How can an antibody grip a surface made mostly of β-strands, where charged arginines lie among small polar and hydrophobic side chains? That is the problem posed by this site on an IPT/TIG domain-containing protein from a Gemmatimonadota bacterium. All structures here are models, and computation, not experiment, decides whether a change strengthens binding, weakens it or leaves it alone.

Target: MPGSYALKSFCSGTKPDRAGTSGNNITITGTNAIGNFSASVTSQGITTNYSGTYSTTPPDGITVHLTSPLPTDLVGTYRLRNDSLAVSGTVAGQRLSLVGTRVP

Starting antibody Fv: VH: QVQLVQSGAELKKPGASVKLSCKASGYTFTSYFISWVKQATGQGLEWIGEIYPGNGNTYYNEKFKGRATLTADKSTSTAYMELRSLRSEDSAVYFCARDDSGPRFDIWGTGTTVTVSS VL: DIQMTQSPSSLSASVGDRVTITCKASDHIYEFLAWYQQKPGQAPRLLISGATNLQTGVPSRFSGSGTGKDYTLTISSLQPEDFATYYCQQYLGQPYTFGGGTKVEIK

Predicted structure:
Amino acid sequence: MPGSYALKSFCSGTKPDRAGTSGNNITITGTNAIGNFSASVTSQGITTNYSGTYSTTPPDGITVHLTSPLPTDLVGTYRLRNDSLAVSGTVAGQRLSLVGTRVP
Amino acid sequence: QVQLVQSGAELKKPGASVKLSCKASGYTFTSYFISWVKQATGQGLEWIGEIYPGNGNTYYNEKFKGRATLTADKSTSTAYMELRSLRSEDSAVYFCARDDSGPRFDIWGTGTTVTVSS
Amino acid sequence: DIQMTQSPSSLSASVGDRVTITCKASDHIYEFLAWYQQKPGQAPRLLISGATNLQTGVPSRFSGSGTGKDYTLTISSLQPEDFATYYCQQYLGQPYTFGGGTKVEIK
């Protein structure tokens, strides 16, 4: 799971949107089981910087503990492949999904 | 034991409404989405919409928006789907299903058969 | 909406046969794919999630594979209780959509 990822899609809110923001990045440090992340997401000209921790539960469970900009938890599932990470889950009754591809 | 128990079969005339129930037990009702799925005879499965009982948020397939209404009663751990202005093509089995956080339908209700005939 | 095209629509097989069912998504779904089994008069039963992850209590003769748009369910040695209809479903984005189903019948 560790590495840098270019964000290919990001969906937030009541209706999933596969055409989410591109050109943004996520940096992950740690192991496949536990670690830290930071992300920069720009949407409609506004950049938001996210940071926090994550932990995984076999076979595909993930909990993301966002600490900035506001403390909250995402609970969901992930798919990790050689060159991609995908996450889908729920934050406070809101659907959220993202897909990132590794940057060399 | 995690269960979703649905109300019994309904026979309706065109133009009527029906309100189906889905009673949850064995888990924290307010922490999981409940989805509704239609299966008409000889047809596949079609997602109608979902509700998050914890805050009442609903999401609908556009095909059903305006005719289907999803509600939940936290005090009885029961989800409801009301379908209005019934037509013969609404004859189907309607399932409720629990959506885990990832979102997969891991627990399904028993299904309710709705028959619309004149 | 992401359309799921499932094939074949039906097949006839004997106990012990290897059965393969395919599912094609109209867009990349990043392995957010589930397989369900449904017997007549019953609710669907989740078999596989994440394209490959076997649900607890599902026999090991069931397996899933695929990536991108193309996914496969395999039953390695068909048993009498496996005669049913099988559906794929994408759960990347709403509306969640199902394949048209594959009916597996006794030959």

Heavy- and light-chain residues carry the prefixes H: and L:, and target residues carry none. Numbering is sequential along each chain. Every mutant is made from, and compared with, the reference: the best design so far, initially the starting Fv.

What does L:G93→V do in CDR-L3? The mutant is an equally good predicted binder, and the reference stands. Glycine only grazes P16, and valine only grazes C11 and S97, so the added bulk seems to find little to hold.

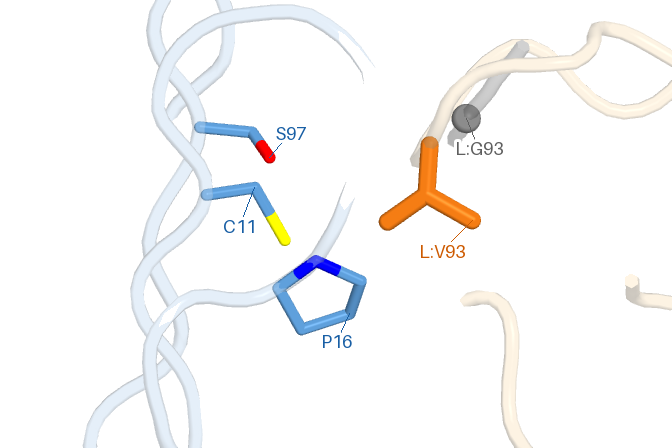
L:G93→V near C11, P16 and S97, with the old side chain gray, the new one orange and the target's residues blue. Dashes in these pictures mark polar contacts in a single prediction; some don't hold up in repeat predictions, and the text doesn't count them.

What happens when H:S101→N in CDR-H3 accompanies L:N53→F in CDR-L2? The result is a far better predicted binder and becomes the reference. Serine rested against V75, whereas the longer asparagine reaches T90 and hydrogen-bonds to it. Phenylalanine gives up a hydrogen bond to D60 but lies against P59, D60 and R79. Either the new polar contact or the broader packing could explain the gain.

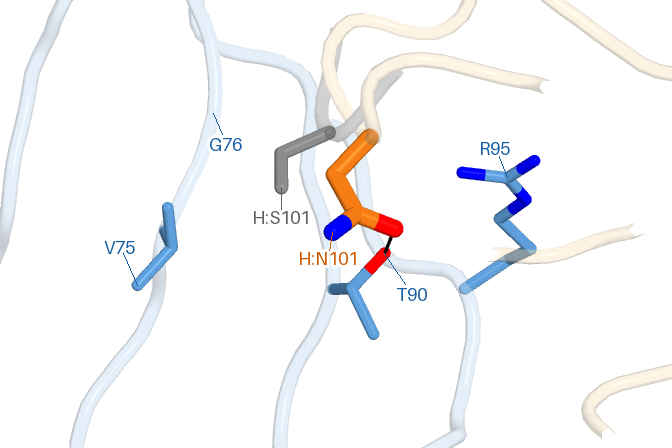
H:S101→N with V75, G76, T90 and R95.

How does L:Y30→D in CDR-L1 fare together with L:F53→N? This is a poorer predicted binder, and neither swap is kept. Aspartate forms a salt bridge with R18 but abandons tyrosine's packing against S84, A86 and V99. Asparagine at L:53 makes only glancing contacts, and L:F32 loses Y78 and R79. The new ion pair apparently cannot repay the lost packing.

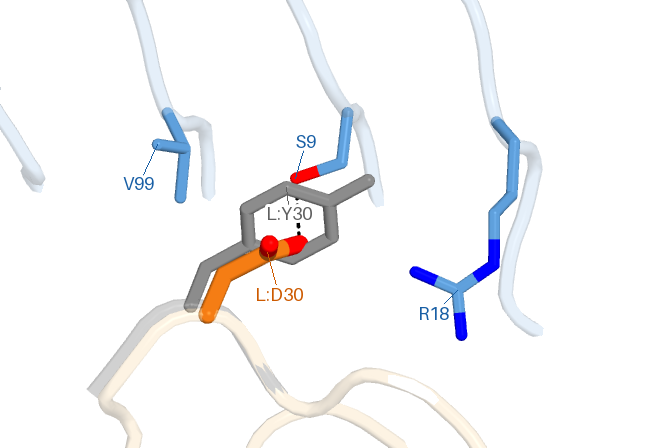
L:Y30→D with S9, R18 and V99, the old binder laid onto the new pose.

Suppose H:Y59→N in CDR-H2 is paired with L:E31→D in CDR-L1: what follows? A better predicted binder emerges and takes over as the reference. The shorter acid keeps the salt bridges to R79 and R81. Asparagine sheds tyrosine's hydrogen bonds to Q94 and the R95 backbone, yet H:W47 and L:Q94 now meet T14, and the L:L92 backbone bonds to S97. Smaller side chains may let the surfaces settle closer, though neither swap is tested alone.

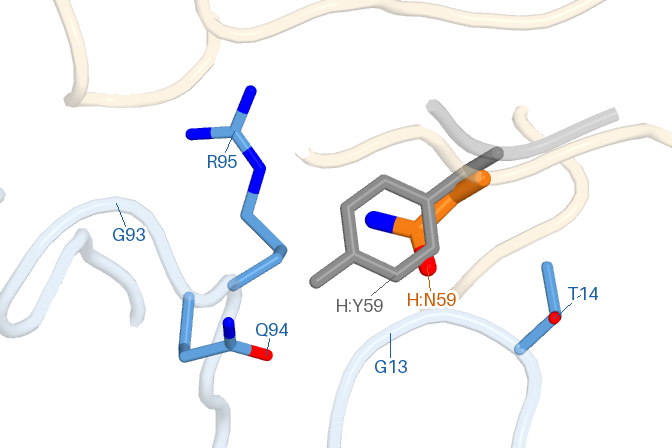
H:Y59→N with G13, T14, G93, Q94 and R95.

What comes of H:E50→Y in CDR-H2 plus H:P103→D in CDR-H3? The pair makes a far poorer predicted binder and is dropped. Tyrosine touches R95 but cannot replace glutamate's salt bridge. Aspartate supplies its own bridge to R95 and a hydrogen bond to S88, but the bonds from H:N101 to T90 and H:G102 to T77 vanish. The acid's position may matter, or the loop may need proline's stiffness.

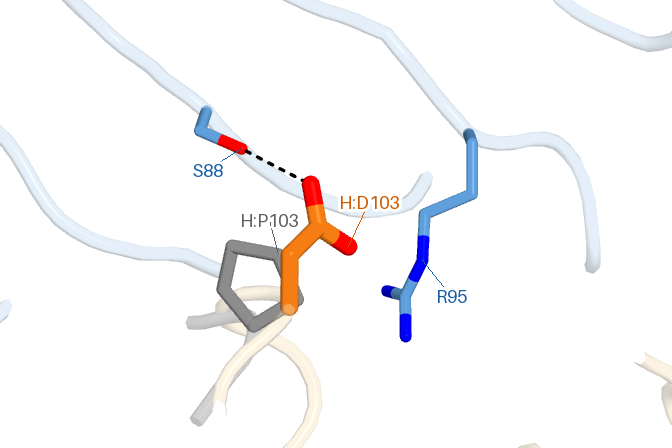
H:P103→D with S88 and R95.

Where do H:N57→H in CDR-H2 and H:G102→L in CDR-H3 lead? They give a poorer predicted binder, so the reference is unchanged. Histidine bonds to Q94 in place of asparagine's bond to the G93 backbone. Leucine leans on G76 and T77, but glycine's backbone bond to T77 is gone, as is the H:N101 bond to T90. A side chain here may push the loop out of register.

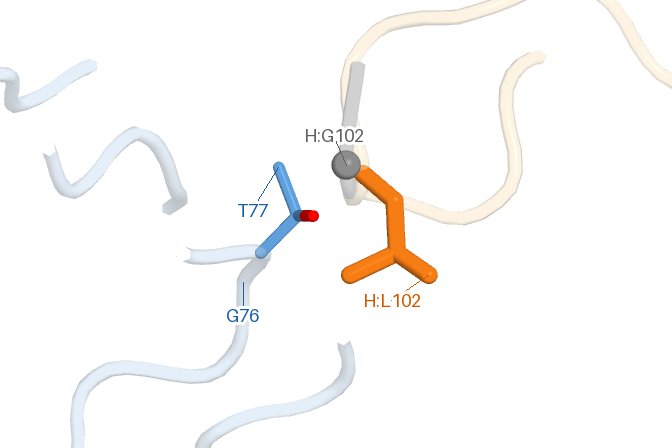
H:G102→L with G76 and T77.

What is the effect of H:D99→V in CDR-H3? This mutant is a better predicted binder and is adopted as the reference. Valine scarcely reaches R95, so a salt bridge disappears. However, the H:D100 backbone now bonds to R95, and H:N101 gains contact with V75. Since H:E50 already pairs with this arginine, a second acid may be worth less than a well-seated loop.

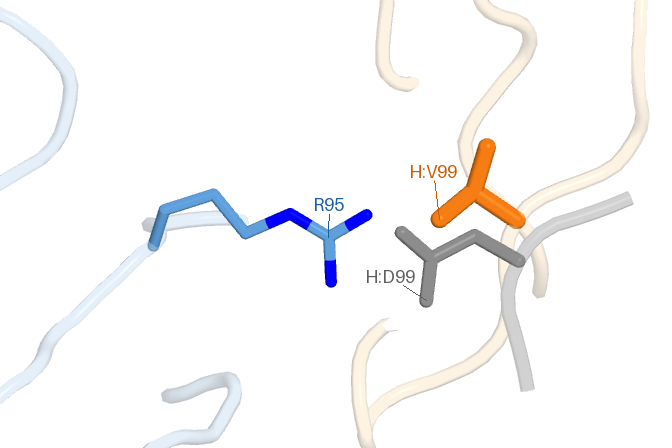
H:D99→V beside R95.

How does L:F53→I compare in CDR-L2? It is about as good a predicted binder, and phenylalanine stays. Isoleucine still covers P59 and D60 while losing R79, which suggests that a hydrophobic side chain suffices here without an aromatic ring.

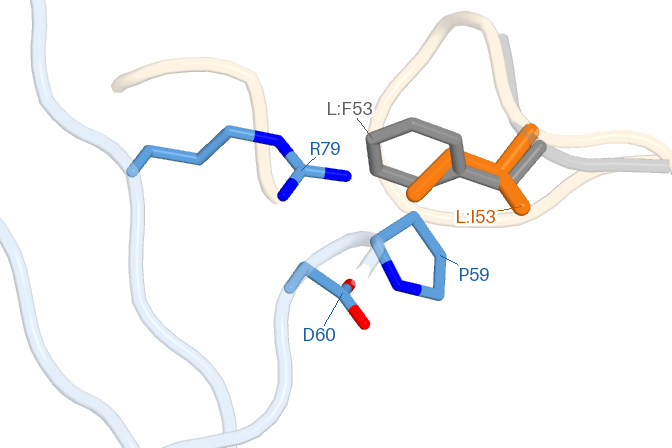
L:F53→I with P59, D60 and R79.

And H:R104→Y, in CDR-H3? Tyrosine yields a poorer predicted binder and is set aside. Arginine, salt-bridged to D60 at the start, by now only brushes D60 and T77, and tyrosine brushes T77 alone. The cost is probably indirect: although the L:G50 backbone gains a bond to R79, H:D100 loses its bond to R95 and H:N101 lets go of T90.

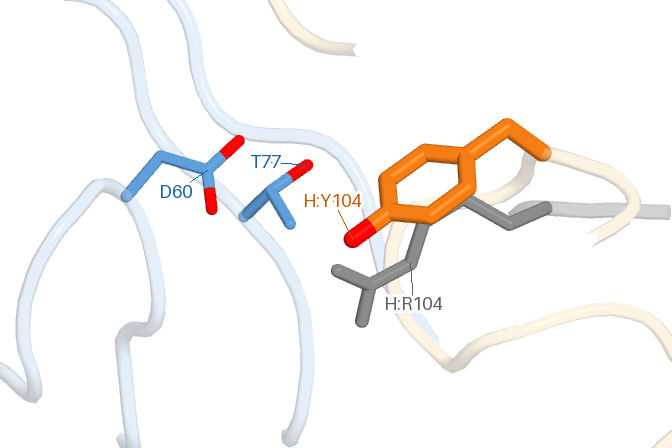
H:R104→Y with D60 and T77.

What if H:Y52→R in CDR-H2 comes with H:N101→G in CDR-H3? The mutant is a far poorer predicted binder, and both swaps are discarded. Arginine contacts G93 as tyrosine did, but brings positive charge toward an arginine-bearing surface. Glycine has no side chain to hold V75 or T90. Bonds from H:N55 to A92, and from H:D100 and L:Y96 to R95, also go, suggesting a wider loosening that either swap could cause.

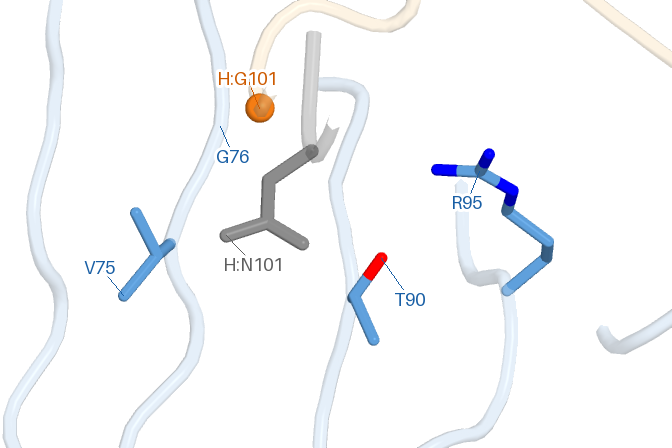
H:N101→G with V75, G76, T90 and R95.

How do H:N101→V and L:F53→Y perform together? The reference holds, as this is a poorer predicted binder. Valine sits against V75, G76 and T90 but cannot hydrogen-bond through its side chain. Tyrosine retains P59 and D60 and bonds to R79, while L:F32 loses its contact with that arginine. The missing T90 bond is a plausible cause, but tyrosine may share the blame.

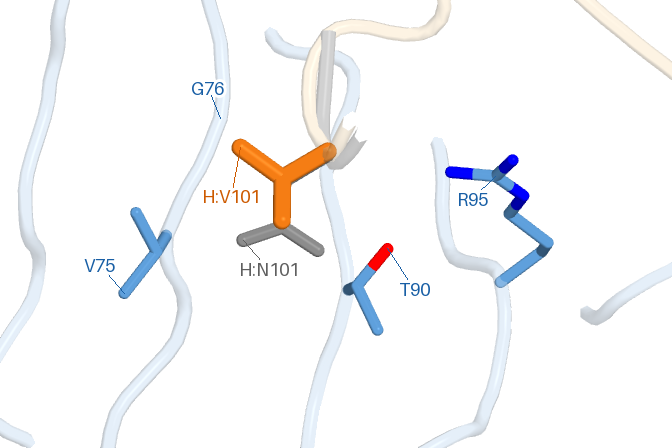
H:N101→V with V75, G76, T90 and R95.

What do two added hydroxyls, H:F33→Y in CDR-H1 and L:F32→Y in CDR-L1, amount to? The mutant is a comparable predicted binder and does not replace the reference. Both rings keep much of their packing, while H:Y33 bonds to the G93 backbone and L:Y32 to T77 and S88. Losing the bonds from L:L92 to S97 and L:Y96 to R95 may cancel those gains.

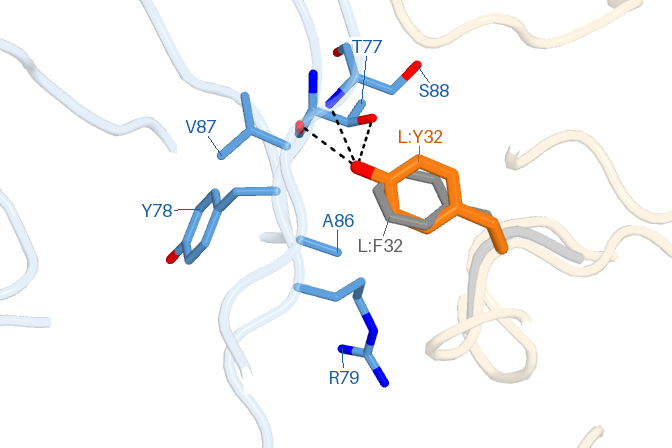
L:F32→Y with T77, Y78, R79, A86, V87 and S88.

What results from H:N55→E in CDR-H2 with L:Y91→W in CDR-L3? A far poorer predicted binder results, and it is not retained. Asparagine donated a hydrogen bond to the A92 backbone, which a charged glutamate cannot do. Tryptophan presses on S88, which tyrosine merely skimmed. H:N57 also loses its bond to Q94, and H:N101 its bond to T90, so the new charge or the larger ring may displace neighbouring loops.

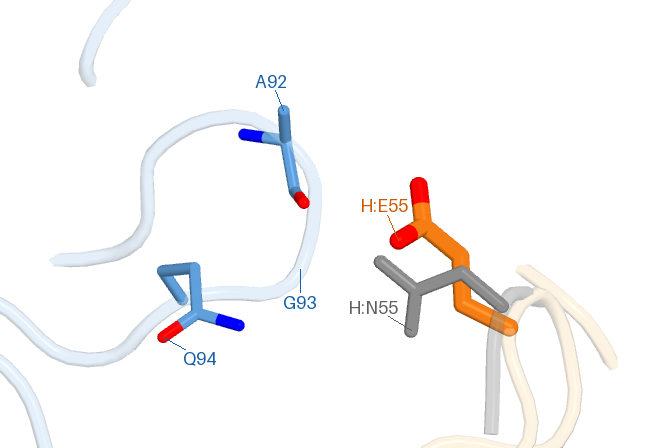
H:N55→E with A92, G93 and Q94.

How does CDR-H3 respond to H:N101→P and H:G102→P? With these prolines the Fv is a far poorer predicted binder, and the reference remains. The hydrogen bonds to T90 and T77 give way to faint contacts, and H:D100 and H:P103 release R95. Proline restricts the backbone and lacks an amide hydrogen, so the loop probably cannot keep its fitted shape.

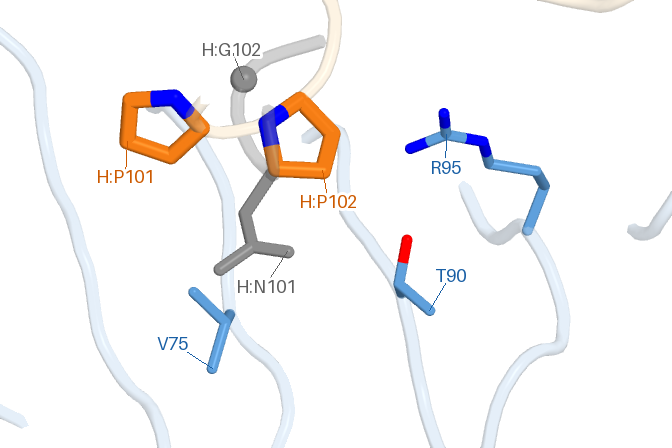
H:N101→P and H:G102→P with V75, T90 and R95, the old binder laid onto the new pose.

What about H:V99→D with H:G102→N in the same loop? This mutant is a poorer predicted binder and is not carried forward. Aspartate restores the R95 salt bridge, and asparagine, in place of glycine's backbone bond to T77, bonds to both T77 and S88. Yet H:D100 loses its R95 bond, and H:N101 now bonds to T90 through its backbone instead of its side chain. Valine's earlier advantage suggests that aspartate explains at least part of the drop.

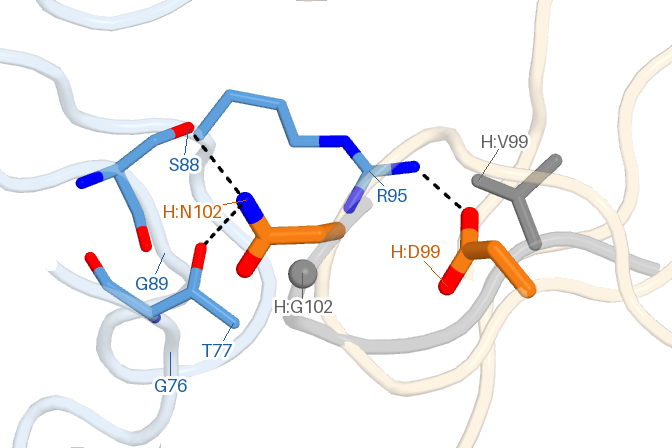
H:V99→D and H:G102→N with G76, T77, S88, G89 and R95.

The best design overall carries H:Y59→N, H:D99→V, H:S101→N, L:E31→D and L:N53→F, and is a far better predicted binder than the starting Fv.

Its sequence: VH: QVQLVQSGAELKKPGASVKLSCKASGYTFTSYFISWVKQATGQGLEWIGEIYPGNGNTNYNEKFKGRATLTADKSTSTAYMELRSLRSEDSAVYFCARVDNGPRFDIWGTGTTVTVSS VL: DIQMTQSPSSLSASVGDRVTITCKASDHIYDFLAWYQQKPGQAPRLLISGATFLQTGVPSRFSGSGTGKDYTLTISSLQPEDFATYYCQQYLGQPYTFGGGTKVEIK

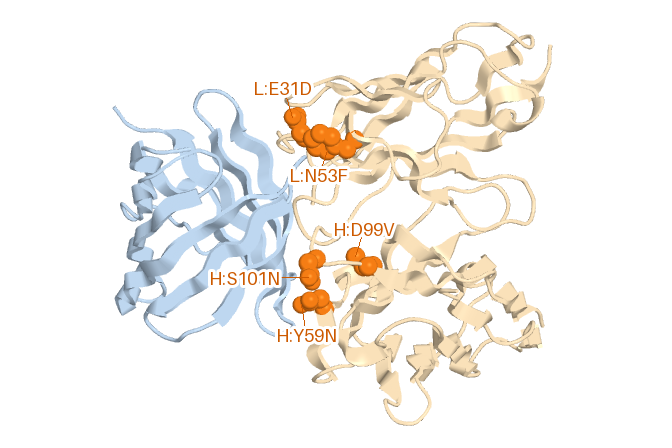
The whole final complex, with the target pale blue, the binder pale orange and side chains that differ from the start as orange spheres.

What, then, does this target want? The predictions favor acids at H:50 for R95 and at L:31 for R79 and R81, with valine rather than another acid at H:99. In CDR-H3 they favor asparagine at H:101 for T90, glycine at H:102 for T77, proline at H:103 against R95, and arginine at H:104. Asparagines at H:55 and H:57 hold the A92–Q94 stretch. Aromatic rings at H:33, H:52, L:30 and L:32 supply packing, and phenylalanine or isoleucine at L:53 covers P59 and D60. Many of these preferences rest on paired swaps and remain tentative.

The predictions argue against stripping away packing to gain an ion pair, and against crowding or rigidifying H:101 and H:102. Above all, they favor keeping CDR-H3 seated on T77, T90 and R95, since new contacts repeatedly fail to compensate when that fit is disturbed.